The target is a DUF1499 domain-containing protein from Bacillaceae.

Target sequence: MGIIQKAKLYLGNHTETKENHFDEKLRTRYYKAMKDKVIAEIEGVINQRQGYEIARVEEDRGEVIVKVKKGKKKLIVFTVIMVRPNKTAVDISVDTDTVLFTDFGHSRHVIYGIYEDLDKRLTFIGSGLGDELIKY

Starting minibinder sequence: NNLDPFDLEEQSKLQDEFSSFYDRYVKRYGEDSDVDAAIEEFLEDVARNADDDLSEDELIVKIMQAAIAAKRYGRRVRLLRRQ

The two are predicted to dock like this:
């Protein structure tokens, strides 16, 4: 097995959101808020989680980087881009430091939980390719 | 040495390298080029140009760092295109 193939095996539990994800709960979410407000609420959600540490906030790039040290080590990266005034996209990725081929859906459920908590703190306005999906 | 795939300083260096690599990739293959394909080619380039002194484990971790860094950049690029 080559070196790149081994590295990909170790990252095989990588999970990320995207606009057209087949899992509707893993589609990019949009909130009616400015970028700085969204970043502040992400920090609030993370600060309530035991074992979660905000390692870096890079507001210029629209990134919040979180390390989880409780249980299996994880890196969680939020990508926060205001696509229009008061319309901010949030993507989330989770990488685990494990040799297992599967994390039994753990990374997906981490994302589900974070988005559920963000929806309580911000006004959700759409997901995915989504402005049309929310018109009702 | 560096066996932490989540080392943020190394990821930042690799993200800057990928940014330059991707600029050249787009110039060669066009603006429609697939960022995921560019990431794959970048990982091969990282492996090819890695320091001969690295152990196998250190090289694996460096490629993991590069993949995470490049994917972070790619997500940002995709969302910025929606502005």
């Amino acid at each position: 097995m080559g070196i790149i193939q081994k590295a990909k095996l170790y990252l095989g539990n990588h999970t990320e959101t995207k606009e057209n994800h087949f899992d509707e709960k893993l589609r990019t979410r949009y909130y009616k808020a400015m970028k700085d407000k969204v970043i502040a609420e992400i920090e609030g959600v993370i600060n309530q989680r035991q074992g979660y540490e905000i390692a870096r906030v890079e507001e210029d790039r629209g990134e919040v980087i979180v390390k989880v040290k409780k249980g299996k080590k994880k890196l969680i990266v939020f990508t926060v881009i205001m696509v229009r005034p008061n319309k901010t996209a949030v993507d989330i990725s989770v990488d685990t430091d494990t040799v297992l081929f599967t994390d039994f859906g753990h990374s997906r459920h981490v994302i589900y939980g974070i988005y559920e908590d963000l929806d309580k703190r911000l006004t959700f306005i759409g997901s995915g390719l989504g402005d049309e999906l929310i018109k009702y | 040495n560096n066996l932490d795939p989540f080392d943020l300083e190394e990821q930042s260096k690799l993200q800057d390298e990928f940014s330059s690599f991707y600029d050249r990739y787009v110039k060669r293959y066009g603006e429609d080029s697939d960022v995921d394909a560019a990431i794959e080619e970048f990982l091969e380039d990282v492996a090819r140009n890695a320091d001969d002194d690295l152990s196998e484990d250190e090289l694996i971790v460096k490629i993991m760092q590069a993949a995470i860094a490049a994917k972070r950049y790619g997500r940002r690029v995709r969302l910025l295109r929606r502005q």

All structures and changes in binding described here are computed predictions, not measurements.

What happens when the binder takes S12Q, E40K and R75V?

Result: Predicted binding is about the same, so the starting design remains the parent. In helix 3, V75 rests against target T79 and D91, giving up the arginine's salt bridge to E16 and hydrogen bond to S93. K40 loses a salt bridge to target K8, and Q12 finds no stable partner. New polar contacts elsewhere may compensate.

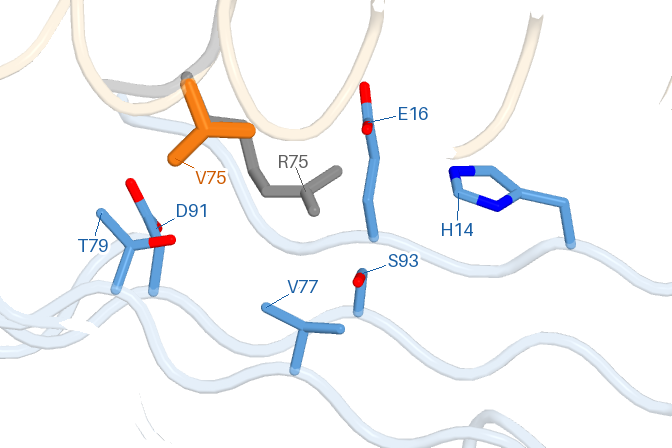
R75V near target E16, T79, D91 and S93, with the old side chain gray, the new one orange and target residues blue. Throughout, dashed lines are the polar contacts of just the one model drawn; the text goes by what most predictions agree on, which may be fewer bonds.

How does the binder fare with F6W, E9D and E40D?

Result: Predicted binding is weaker, and the parent stays. W6 keeps the phenylalanine's loop contacts with target K73 to L75 and D95 to D97. Both shortened acids keep their salt bridges, D9 to target R56 and D40 to K8. These contacts do not explain the decline.

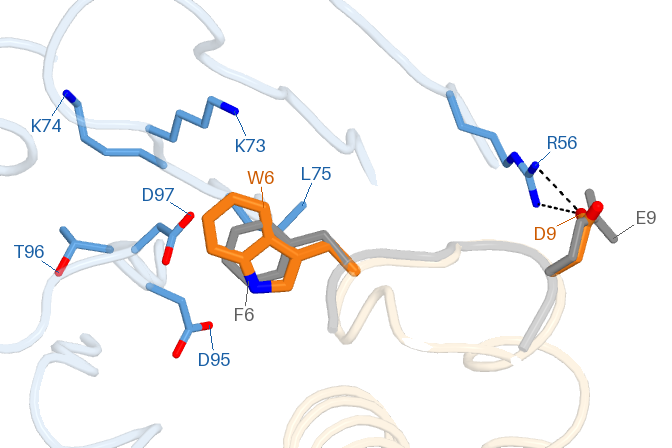
F6W and E9D with target R56, K73 to L75 and D95 to D97.

What does L79M do in helix 3?

Result: This candidate is a poorer predicted binder and is set aside. Methionine meets the same target strand residues as leucine: T79, I81, A89 and D91. The branched, less flexible leucine may simply fit better.

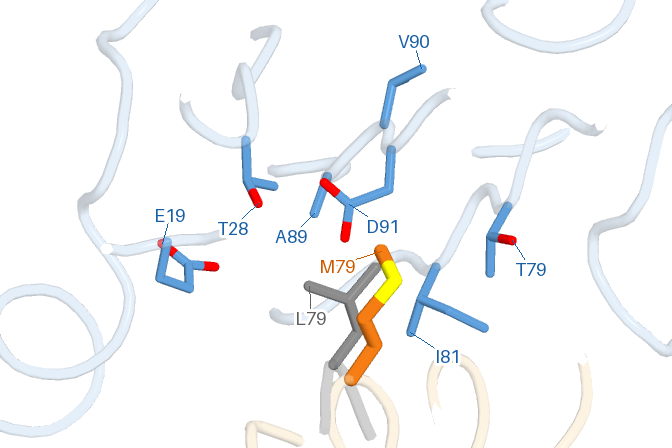
L79M beside target T79, I81, A89 and D91.

What comes of pairing E9D with L59V?

Result: Predicted binding is stronger, and this candidate becomes the parent. D9 in helix 1 still pairs with target R56, and V59 in helix 3 still touches target I3. Binder D4 gains a salt bridge to target K73. Neither change can be credited alone, though E9D's presence here and in a weaker candidate suggests that its companions matter.

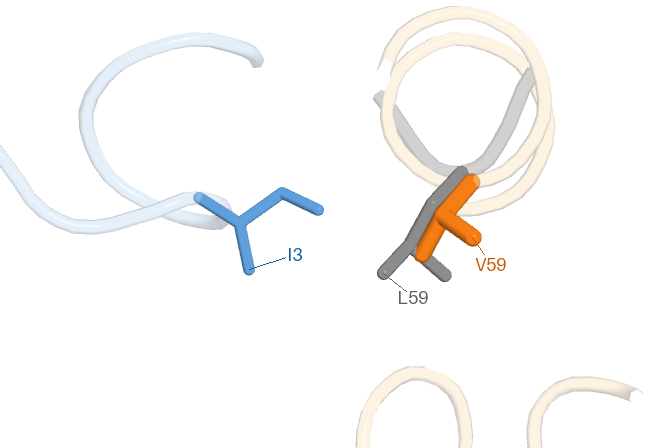
L59V next to target I3.

What follows from L8W in helix 1?

Result: The candidate is a much poorer predicted binder and is dropped. Leucine lies against target R56, I65 and K67, whereas tryptophan loses K67 and reaches E58. The large ring probably cannot settle where leucine sits.

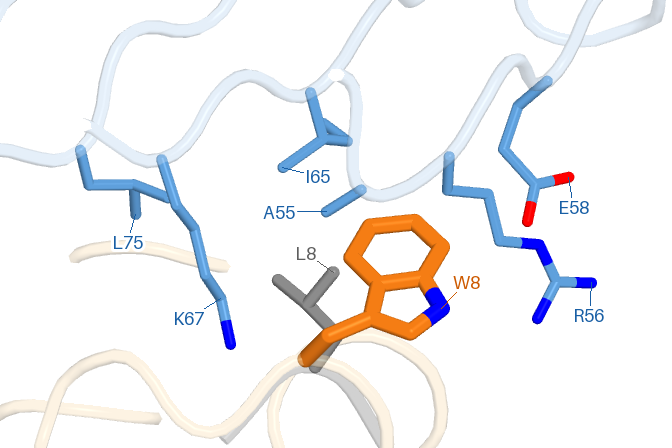
L8W among target R56, E58, I65 and K67.

How about R82L, at the end of helix 3?

Result: This is a better predicted binder, and R82L is carried forward. Arginine forms salt bridges with target E19 and D131. Leucine gives these up, keeps contact with V83 and I134, adds G130 and retains the backbone hydrogen bond to R84. A nonpolar side chain seems to suit this patch, perhaps because exposed salt bridges contribute little.

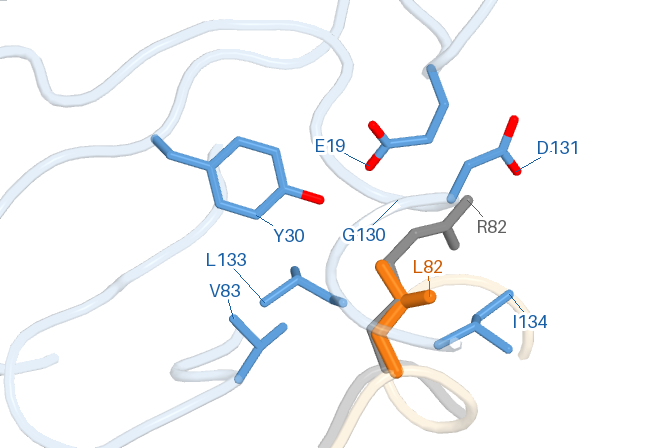
R82L near target E19, V83, G130, D131 and I134.

What is the effect of F6D?

Result: Predicted binding is far weaker, so the parent stays. Aspartate keeps the backbone hydrogen bond to target K67 but loses the ring's contacts with K73 to L75 and D95 to D97. A small acid likely leaves this site unfilled, and the target's nearby aspartates may repel it.

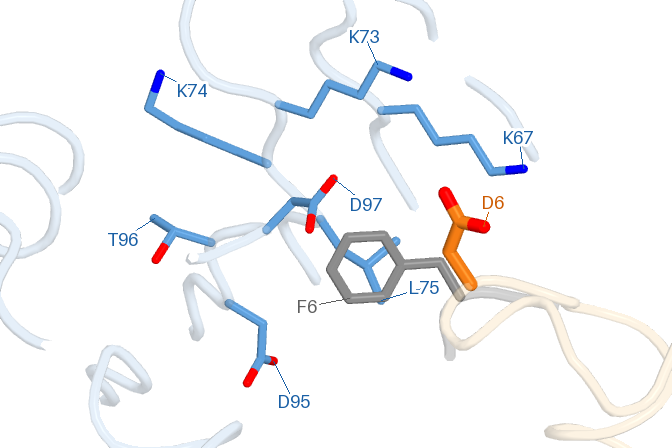
F6D with target K67, K73 to L75 and D95 to D97.

Where do Q15R and I63L lead?

Result: Predicted binding is essentially unchanged, and neither is kept. R15 in helix 1 lies against target R61, adding contact but bringing like charges together. L63 in helix 3 holds target I3 and I4 but loses A7. The effects may be small or may cancel.

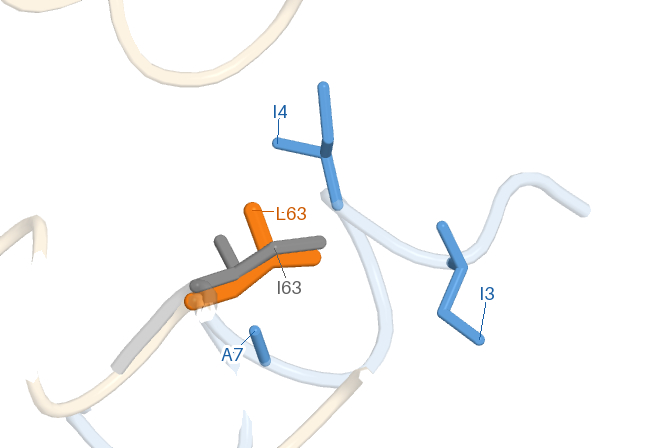
I63L facing target I3, I4 and A7.

What if the binder carries F6Y and M64H?

Result: The candidate is a comparable predicted binder, and the parent stays. Y6 preserves most of the phenylalanine's packing and adds hydrogen bonds to target D95 and the backbone of D97. H64 in helix 3 keeps target Y10 and L11, loses A7 and also hydrogen bonds to D95. The extra bonds may only repay the cost of shedding water.

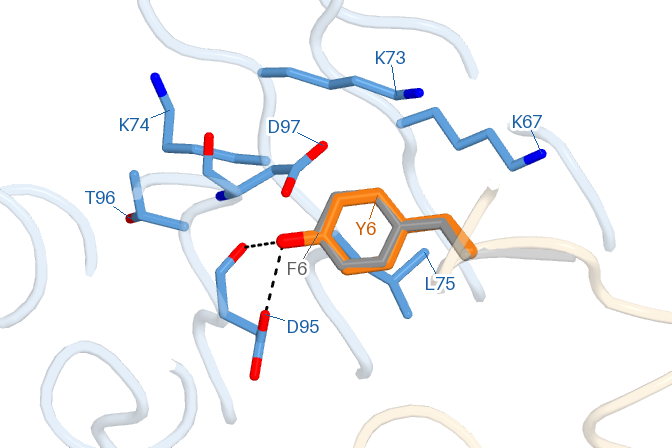
F6Y beside target L75, D95 and D97.

How do Q11R and L80F perform together?

Result: Predicted binding is much weaker, and both are discarded. R11 in helix 1 gains packing with target L75 and a salt bridge to D95, but F80 only grazes target I81, which leucine sits firmly against. Binder F6 also loses its backbone hydrogen bond to target K67. Either larger side chain could be disturbing the fit.

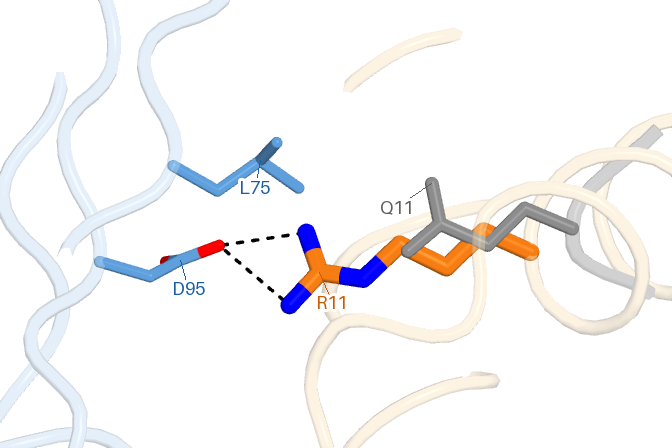
Q11R near target L75 and D95.

What happens with D9H and I60M?

Result: Predicted binding holds about level, and the parent is retained. H9 loses the salt bridge to target R56, suggesting that this pair is dispensable here. In helix 3, M60 keeps the isoleucine's contacts with target I3, K6 and Y10 but not A7.

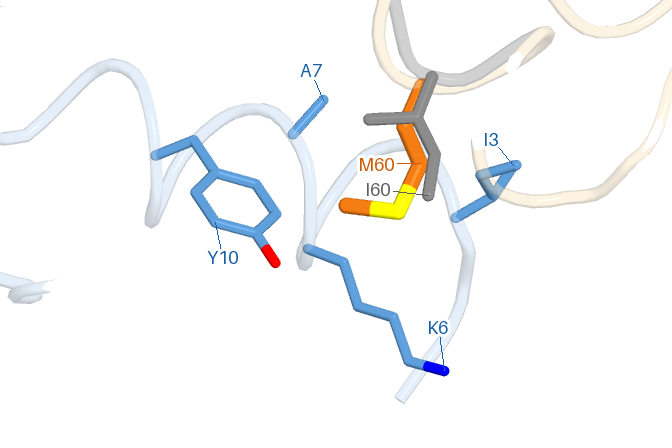
I60M against target I3, K6, A7 and Y10.

What do S12D, D32N and A67I bring?

Result: Predicted binding is stronger, and all three pass into the new parent. Serine 12 hardly reaches target R56, whereas D12 forms a salt bridge with it. A67 in helix 3 merely brushes target L11, while I67 packs against A7, K8 and L11, plausibly filling a gap. Loop position 32 has no lasting target contact either way. The individual contributions are not separated here.

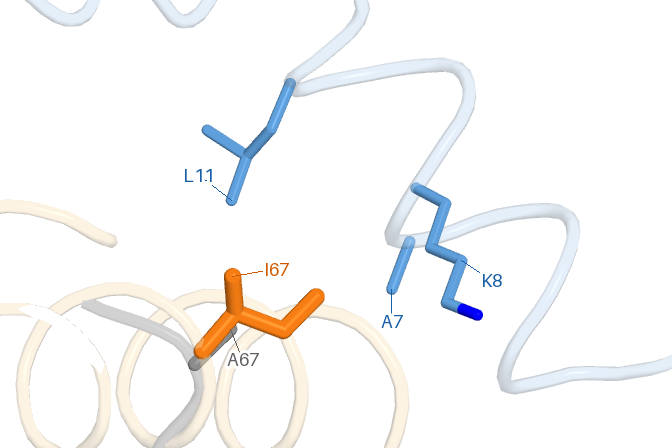
A67I with target A7, K8 and L11.

How does the combination of D12E, L43A and R76E fare?

Result: It makes a far poorer predicted binder and is not kept. E12 switches its salt bridge from target R56 to R61. E76 also pairs with R61, replacing a like-charge contact. In helix 2, A43 largely loses the leucine's hold on target I4. Lost packing or the lost R56 pair may outweigh the new bridges.

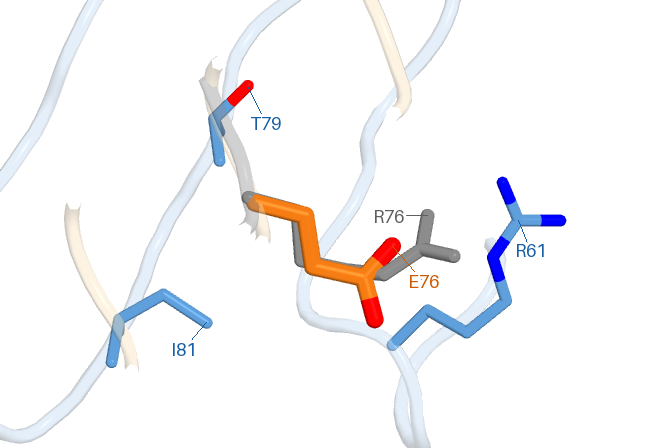
R76E near target R61, T79 and I81.

What does D12I do by itself?

Result: Predicted binding is weaker, so D12 stays. Isoleucine cannot form the salt bridge and scarcely touches target R56, while binder R72 loses its bridge to target E63. This supports a contribution from the aspartate's charge pairing.

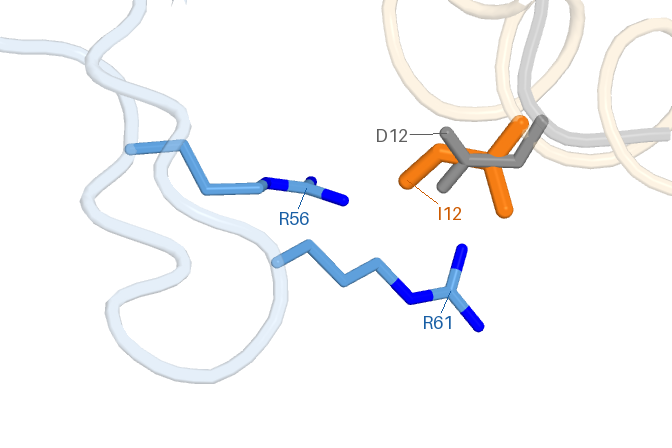
D12I beside target R56 and R61.

What comes of I60M with R76Q?

Result: This is a poorer predicted binder, and the parent stands. M60 now keeps target A7 but loses Y10, and binder V59 slips off target I3. Q76 removes the like-charge contact with target R61, but also the packing against it. Since I60M earlier appears in a neutral candidate, R76Q is a plausible cause, though unproven.

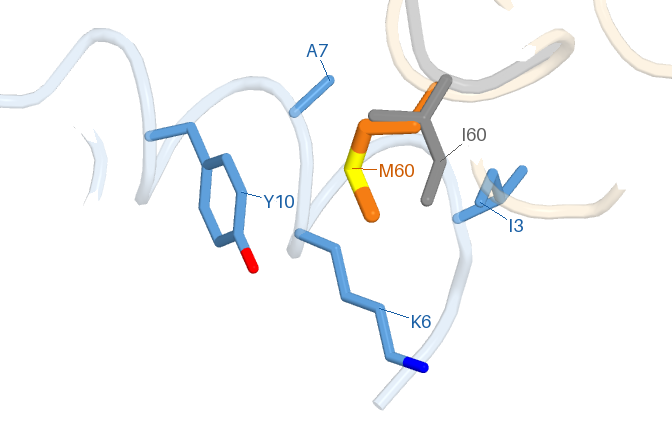
I60M alongside target I3, K6, A7 and Y10.

What is the outcome of L79R?

Result: Predicted binding is weaker, and L79 is retained. Arginine gains salt bridges to target E19 and D91 and a hydrogen bond to T28, keeping I81 but leaving T79 and A89. As with methionine, a longer, flexible chain seems to fit less well than leucine.

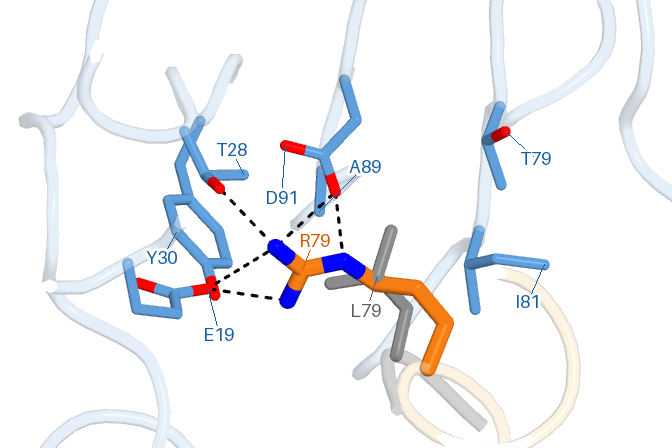
L79R among target E19, T28, T79, I81, A89 and D91.

The best design carries E9D, S12D, D32N, L59V, A67I and R82L, and its predicted binding is far stronger than that of the start.

Final sequence: NNLDPFDLDEQDKLQDEFSSFYDRYVKRYGENSDVDAAIEEFLEDVARNADDDLSEDEVIVKIMQAIIAAKRYGRRVRLLRLQ

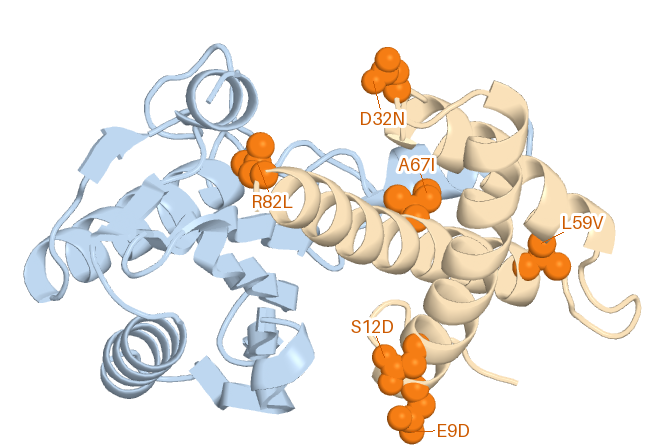
The final complex, with the target pale blue, the binder pale orange and side chains that differ from the start as orange spheres.

What does this target want from a binder?

The predictions favor nonpolar side chains fitted to several patches. Binder L43, V59, I60, I63, M64 and I67 cover the target helix running through I3 to L11. Position 6 needs a ring, phenylalanine or perhaps tyrosine, between target L75 and D95 to D97. Leucine is favored at position 8 against target I65, at 79 against I81 and A89, and at 82 against V83 and I134. Among charged residues, aspartate at 12, paired with target R56, has the clearest support.

The predictions argue against aspartate at 6, tryptophan at 8, isoleucine at 12, and methionine or arginine at 79. Replacing L43, R76 or L80 also looks risky, though each is changed only alongside other residues. Above all, they discourage trading close nonpolar packing for extra salt bridges.